Side-chain swaps in a nanobody against the Killer protein

The surface that this nanobody covered on the Killer protein of Gammaproteobacteria ran along one face of a helix, through a short helical turn and into a loop. It mixed small and branched nonpolar side chains with polar and acidic ones.

The target sequence was: MIKSFKSKKLKQFNSGDTSKVAQAHKKKIEIILNALDTATSINDLDLPGLDLHSYAEYTPTRWSLKVSANYRIFFEWDGANVRNVDYDDPH

The starting nanobody, numbered sequentially along its chain and not by an antibody scheme, was: QLQLVESGGGLVQAGGSLRLSCTASGSTKAMGWFRQGPGKEREFVALILPSSGITYYADSVKGRFTISRDNAKNTLYLQMNSLKSEDTAVYYCAAKGKVGGRSEEVWGKGTRVTVSS

Predicted structure:
């Protein structure tokens, strides 16, 4: 389950207000947030088209899923839950 | 090397039903269906999660299409009911699987579905 957001835009999206994100990204963001909320292991997030990536240099390990060429959703996985969900350009 | 082979495409009248199959040559993790209509970009149709078995659907197919998997046959299905002309597309099976010990994305060649009015 998602326990916290860093992104205000994604927090609002998850509660039903999708107006703060680009129309072109809405379908992918919806799929990703649903997967993050229902995943029971990190392998549930290794999905075709989403390009799951890990950043082991962070503590705790940071993960990401692809929204578009320029935007990804970032999160932390604690073995059961998702925390600090963020939306950013990975530069 | 993991390969995916789709079957079950064809010509069907609007309101009809069709079942697509995708047989994997080896072990897979997540699997899903995508489609590409004439003059359109490839779009998501349905996914099934490897651990929980939870399914996701595009809004355009919710309530009409059902994704399922038979682990014994290593086969993914898409049951398509109440078909519309807008469902005309090449349907692709996609999976996450191991290629050289890495998690890799693998795609089938596709199966054509034509819905006539």

In the starting model, binder F44, I54 and Y56 lay along the target helix bearing I31, N34, A35 and T38. Binder L49, P50 and S51 gathered at target D44, while binder A30, F34, L47, A94, K96 and E105 surrounded the target loop from D46 to G49. All structures and outcomes described here were computed, and none was measured by experiment.

The first trial, L47M in the binder framework, was predicted to be neutral. Leucine had rested against target L47 and P48, whereas methionine met only L47. The flexible, still nonpolar chain apparently served about as well, and the starting design was retained.

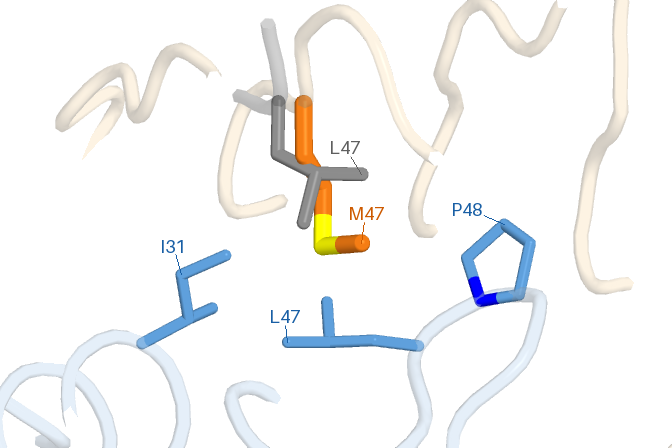
Binder swap L47M is shown with the old side chain in gray, the new one in orange, and target I31, L47 and P48 in blue. Dashes in these pictures mark polar contacts in a single prediction; the discussion ignores those that don't recur across predictions.

A30L, at the end of the first binding loop, was predicted to destabilize the complex. The alanine methyl group had sat against target L47, and with leucine the binder could not be placed reliably. Crowding was a plausible cause, although there were no dependable contacts to confirm it.

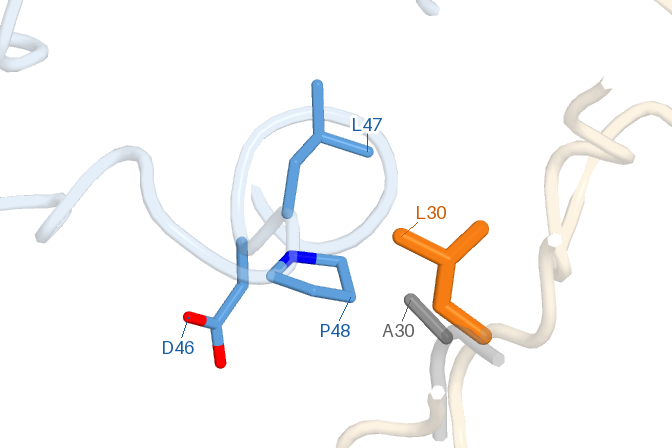
Binder swap A30L is shown beside target D46, L47 and P48.

A94Y, at the base of the third binding loop, was expected to hurt. Alanine had touched the ring of target P48, and the tyrosine variant gave no trustworthy binding arrangement. A site that a methyl group could already reach probably had little room for an aromatic ring.

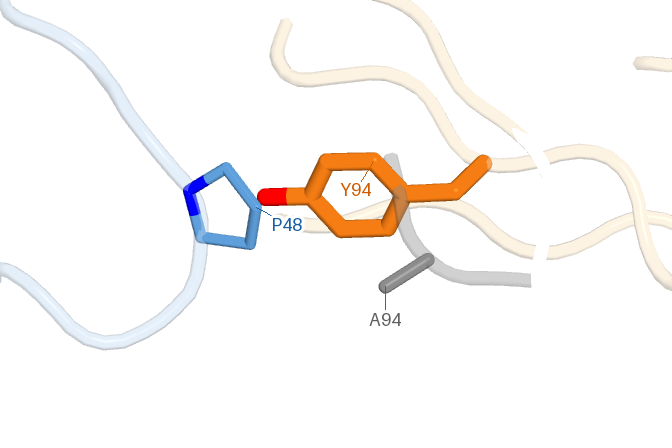
Binder swap A94Y is shown with target P48.

In the first binding loop, K29R was predicted to make little difference. Lysine had only grazed target N43, while arginine formed a salt bridge with target D46. Charge pairs often return little more than the cost of shedding water, which may explain why this one brought no clear gain. Lysine stayed.

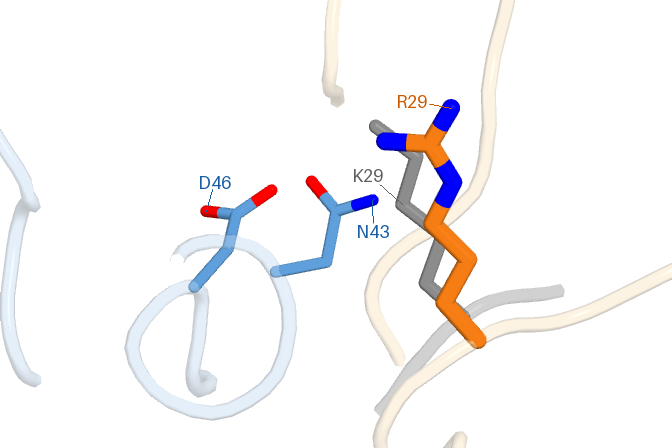
Binder swap K29R appears near target N43 and D46.

The next trial, A30W, was predicted to be deleterious. The contact between alanine and target L47 gave way to an uncertain placement of the binder. As with leucine, added nonpolar bulk seemed hard to accommodate against the target loop.

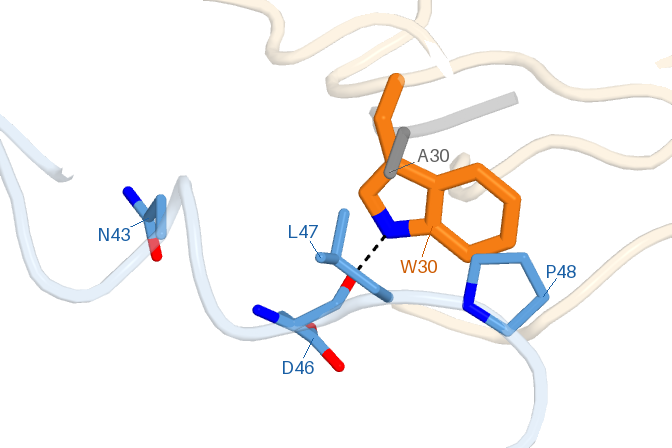
Binder swap A30W is drawn with target N43, D46, L47 and P48.

E105K reversed a charge in the third binding loop and was predicted to destabilize the complex. Glutamate had lain against target P48 and hydrogen-bonded to the backbone of target G49. The lysine variant yielded no reliable model of binding, perhaps because an ammonium group cannot replace a carboxylate as a hydrogen-bond acceptor.

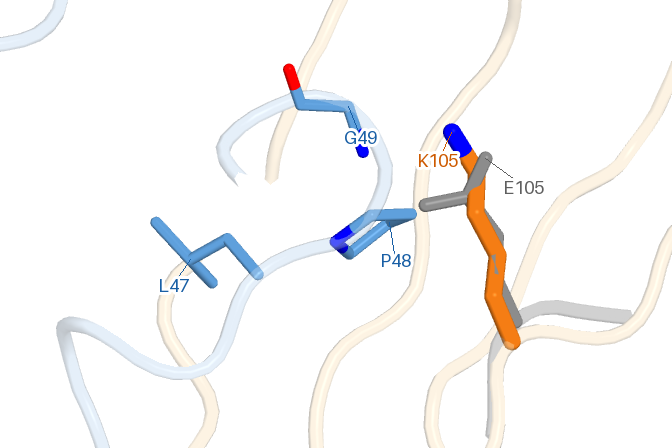
Binder swap E105K is shown beside target L47, P48 and G49.

In the second binding loop, P50Y was expected to hurt. Proline had pressed against target D44, and with tyrosine the binder's position became uncertain. The swap both added bulk and removed a restraint on the backbone, and either could have been responsible.

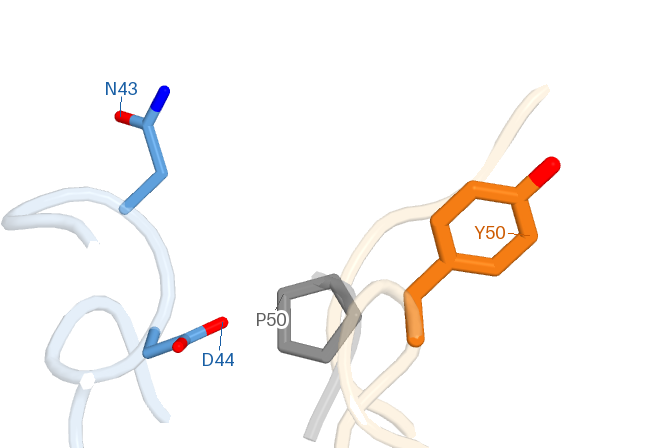
Binder swap P50Y appears with target N43 and D44.

Y56I, just past the second binding loop, was predicted to stabilize the complex greatly. Tyrosine had covered target N34 and A35 and hydrogen-bonded to target T38 and the N34 backbone. Isoleucine kept the packing without those bonds, while binder S52 gained contact with target T40 and a hydrogen bond to target D44. A more compact nonpolar side chain may have let the neighboring loop settle onto the target, outweighing the lost bonds. This variant replaced the start as the best design so far.

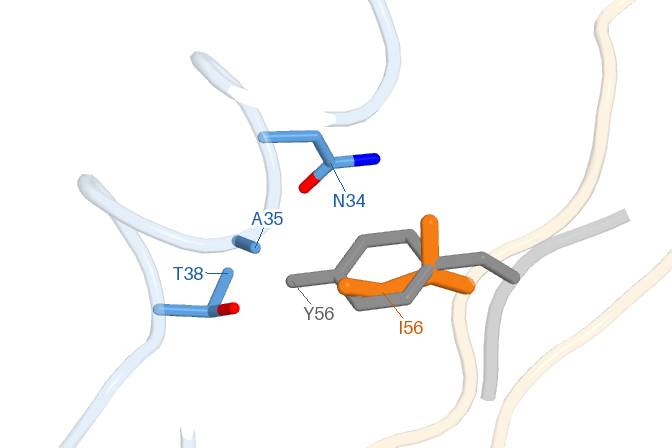
Binder swap Y56I is shown against target N34, A35 and T38.

On that background, P50L was predicted to be deleterious. Proline's contact with target D44 disappeared, and leucine found no lasting partner. Binder S51 lost its hydrogen bond to target S41 and traded its backbone bond to D44 for a side-chain one, while binder S52 left target T40. A new salt bridge from binder K29 to target D46 did not compensate. Together with P50Y, this suggested that proline held the loop in a shape that suited its neighbors.

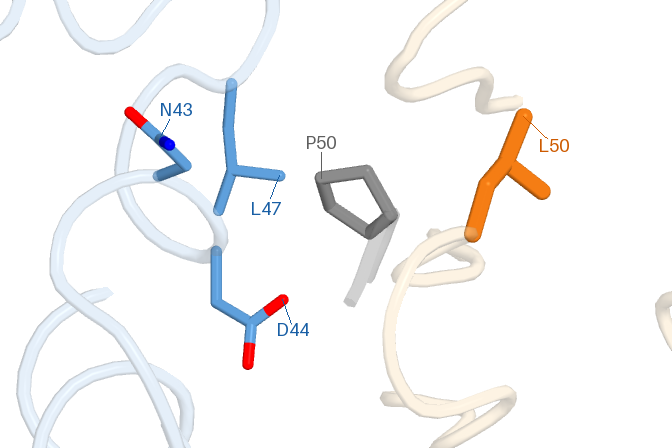
Binder swap P50L is drawn with target N43, D44 and L47.

The framework swap L47I was predicted to be neutral and was not kept. In the best design so far, binder L47 touched only target P48, and isoleucine reached target L47 as well. Since methionine had also been tolerated, the position seemed to accept nonpolar chains of similar size regardless of branching.

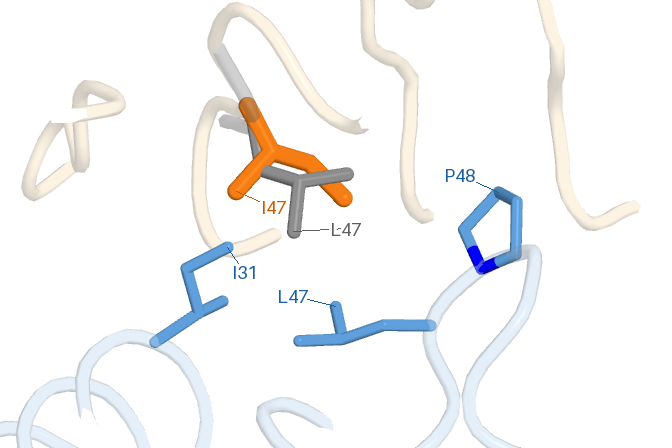
Binder swap L47I appears beside target I31, L47 and P48.

I56T was predicted to destabilize the complex severely. Isoleucine had spanned target N34 and A35, but threonine retained only N34. Both side chains branch close to the backbone, so the loss probably reflected threonine's shorter reach and polar hydroxyl, a poor match for the methyl group of target A35. Isoleucine remained.

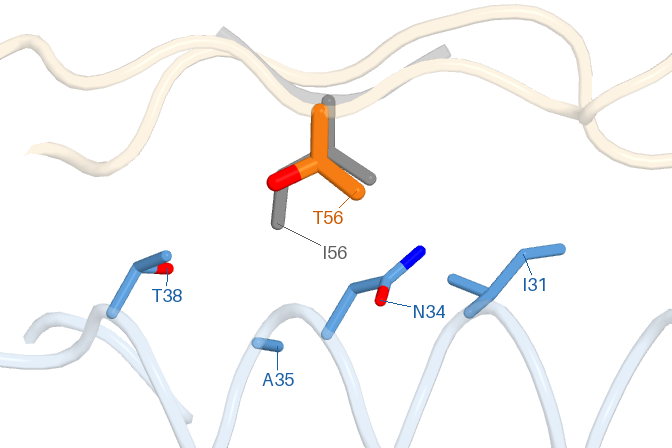
Binder swap I56T is shown with target I31, N34, A35 and T38.

A30K was expected neither to help nor to hurt. In place of alanine's contact with target L47, lysine hydrogen-bonded to target N43 and lay along target D46, forming a salt bridge. Binder P50 gained contact with target L47, but binder L47 lost target P48 and binder L49 lost target L47. The slender chain appeared to reach polar partners at a comparable cost in nonpolar packing, and alanine was retained.

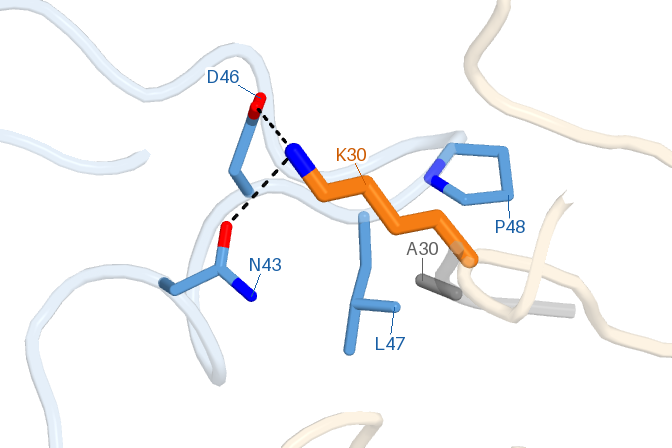
Binder swap A30K is drawn near target N43, D46, L47 and P48.

At the start of the second binding loop, L49M was predicted to be beneficial. Leucine had touched target T38, D44 and L47, whereas methionine kept D44 and exchanged the others for target A35 and A39. Its longer, unbranched chain probably fitted better into the space above these small alanines. The swap joined Y56I in the best design so far.

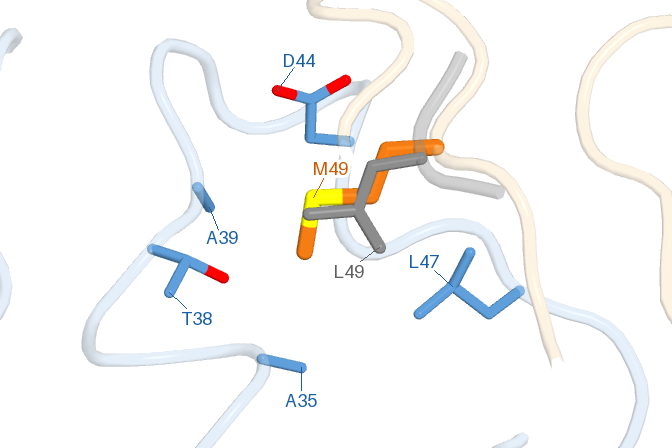
Binder swap L49M is shown among target A35, T38, A39, D44 and L47.

A30R was predicted to be strongly deleterious. Arginine gave up alanine's contact with target L47, hydrogen-bonded to target N43, and engaged target D46 through packing, a salt bridge and a bond to its backbone. Binder M49 and P50 also gained contact with target T38 and L47, respectively, but binder S103 lost its hydrogen bond to D46. Arginine may have disturbed the existing arrangement around that aspartate, although the contacts did not fully explain so large a loss when lysine had been tolerated.

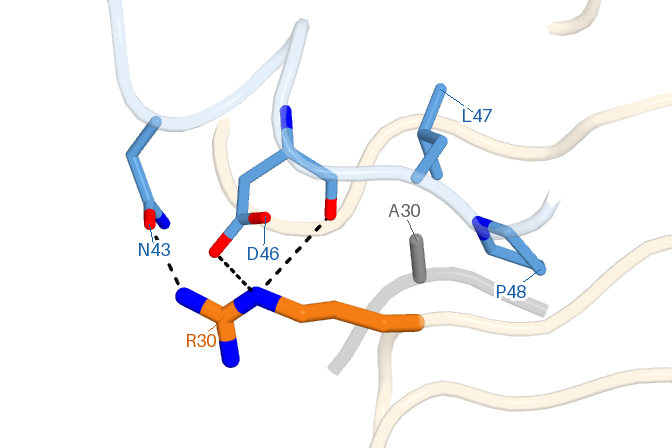
Binder swap A30R appears with target N43, D46, L47 and P48.

S51D, in the second binding loop, was expected to help. Like serine, aspartate hydrogen-bonded to target S41 and used its backbone to bond to target D44, and it added packing against S41. It also brought a negative charge close to that of D44. The closer fit at S41 may have outweighed this repulsion, and the swap was carried forward.

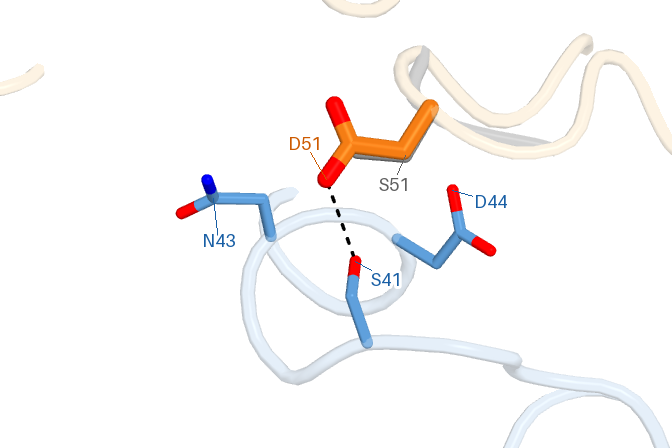
Binder swap S51D is shown beside target S41, N43 and D44.

In the third binding loop, K96R was predicted to be neutral. Arginine reproduced lysine's packing against target D46, L47 and P48, along with its salt bridge to D46. Either long chain with a positive tip seemed adequate, and lysine stayed.

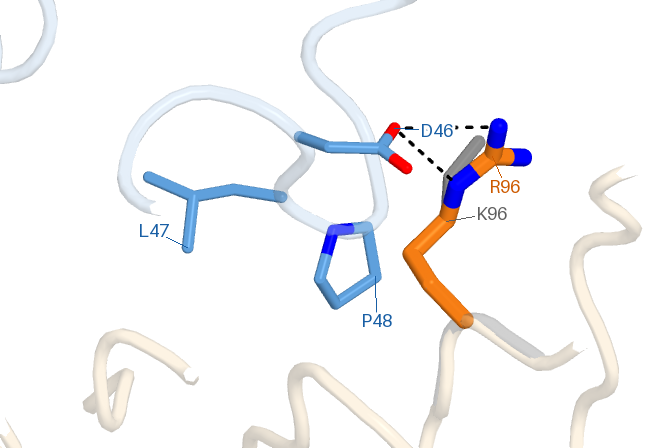
Binder swap K96R is drawn with target D46, L47 and P48.

The best design overall carried L49M/S51D/Y56I and was predicted to form a far more stable complex than the start, with a confidently modelled interface. Its sequence was: QLQLVESGGGLVQAGGSLRLSCTASGSTKAMGWFRQGPGKEREFVALIMPDSGITIYADSVKGRFTISRDNAKNTLYLQMNSLKSEDTAVYYCAAKGKVGGRSEEVWGKGTRVTVSS

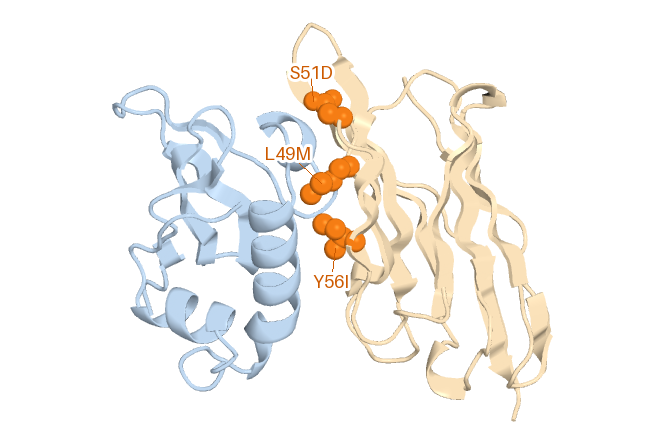
The whole final complex is shown with the target in pale blue, the binder in pale orange, and the side chains of L49M/S51D/Y56I as orange spheres.

Along the target helix, the predictions favored nonpolar side chains of the appropriate reach: isoleucine at binder position 56 over target N34 and A35, in preference to tyrosine or threonine, and methionine at 49 over target A35 and A39. Around target T40, S41 and D44, they favored proline at binder position 50 and aspartate at 51, with binder S52 adding hydrogen bonds.

At the target loop from D46 to G49, they favored keeping alanine at binder positions 30 and 94, a medium-sized nonpolar residue at 47, lysine or arginine at 96, and glutamate at 105. They argued against leucine, tryptophan or arginine at 30, tyrosine at 94, bulky replacements for proline at 50, and charge reversal at 105. Extra salt bridges to target D46 never came with a predicted gain, so on this surface the fit of a side chain appeared to matter more than additional charge pairing.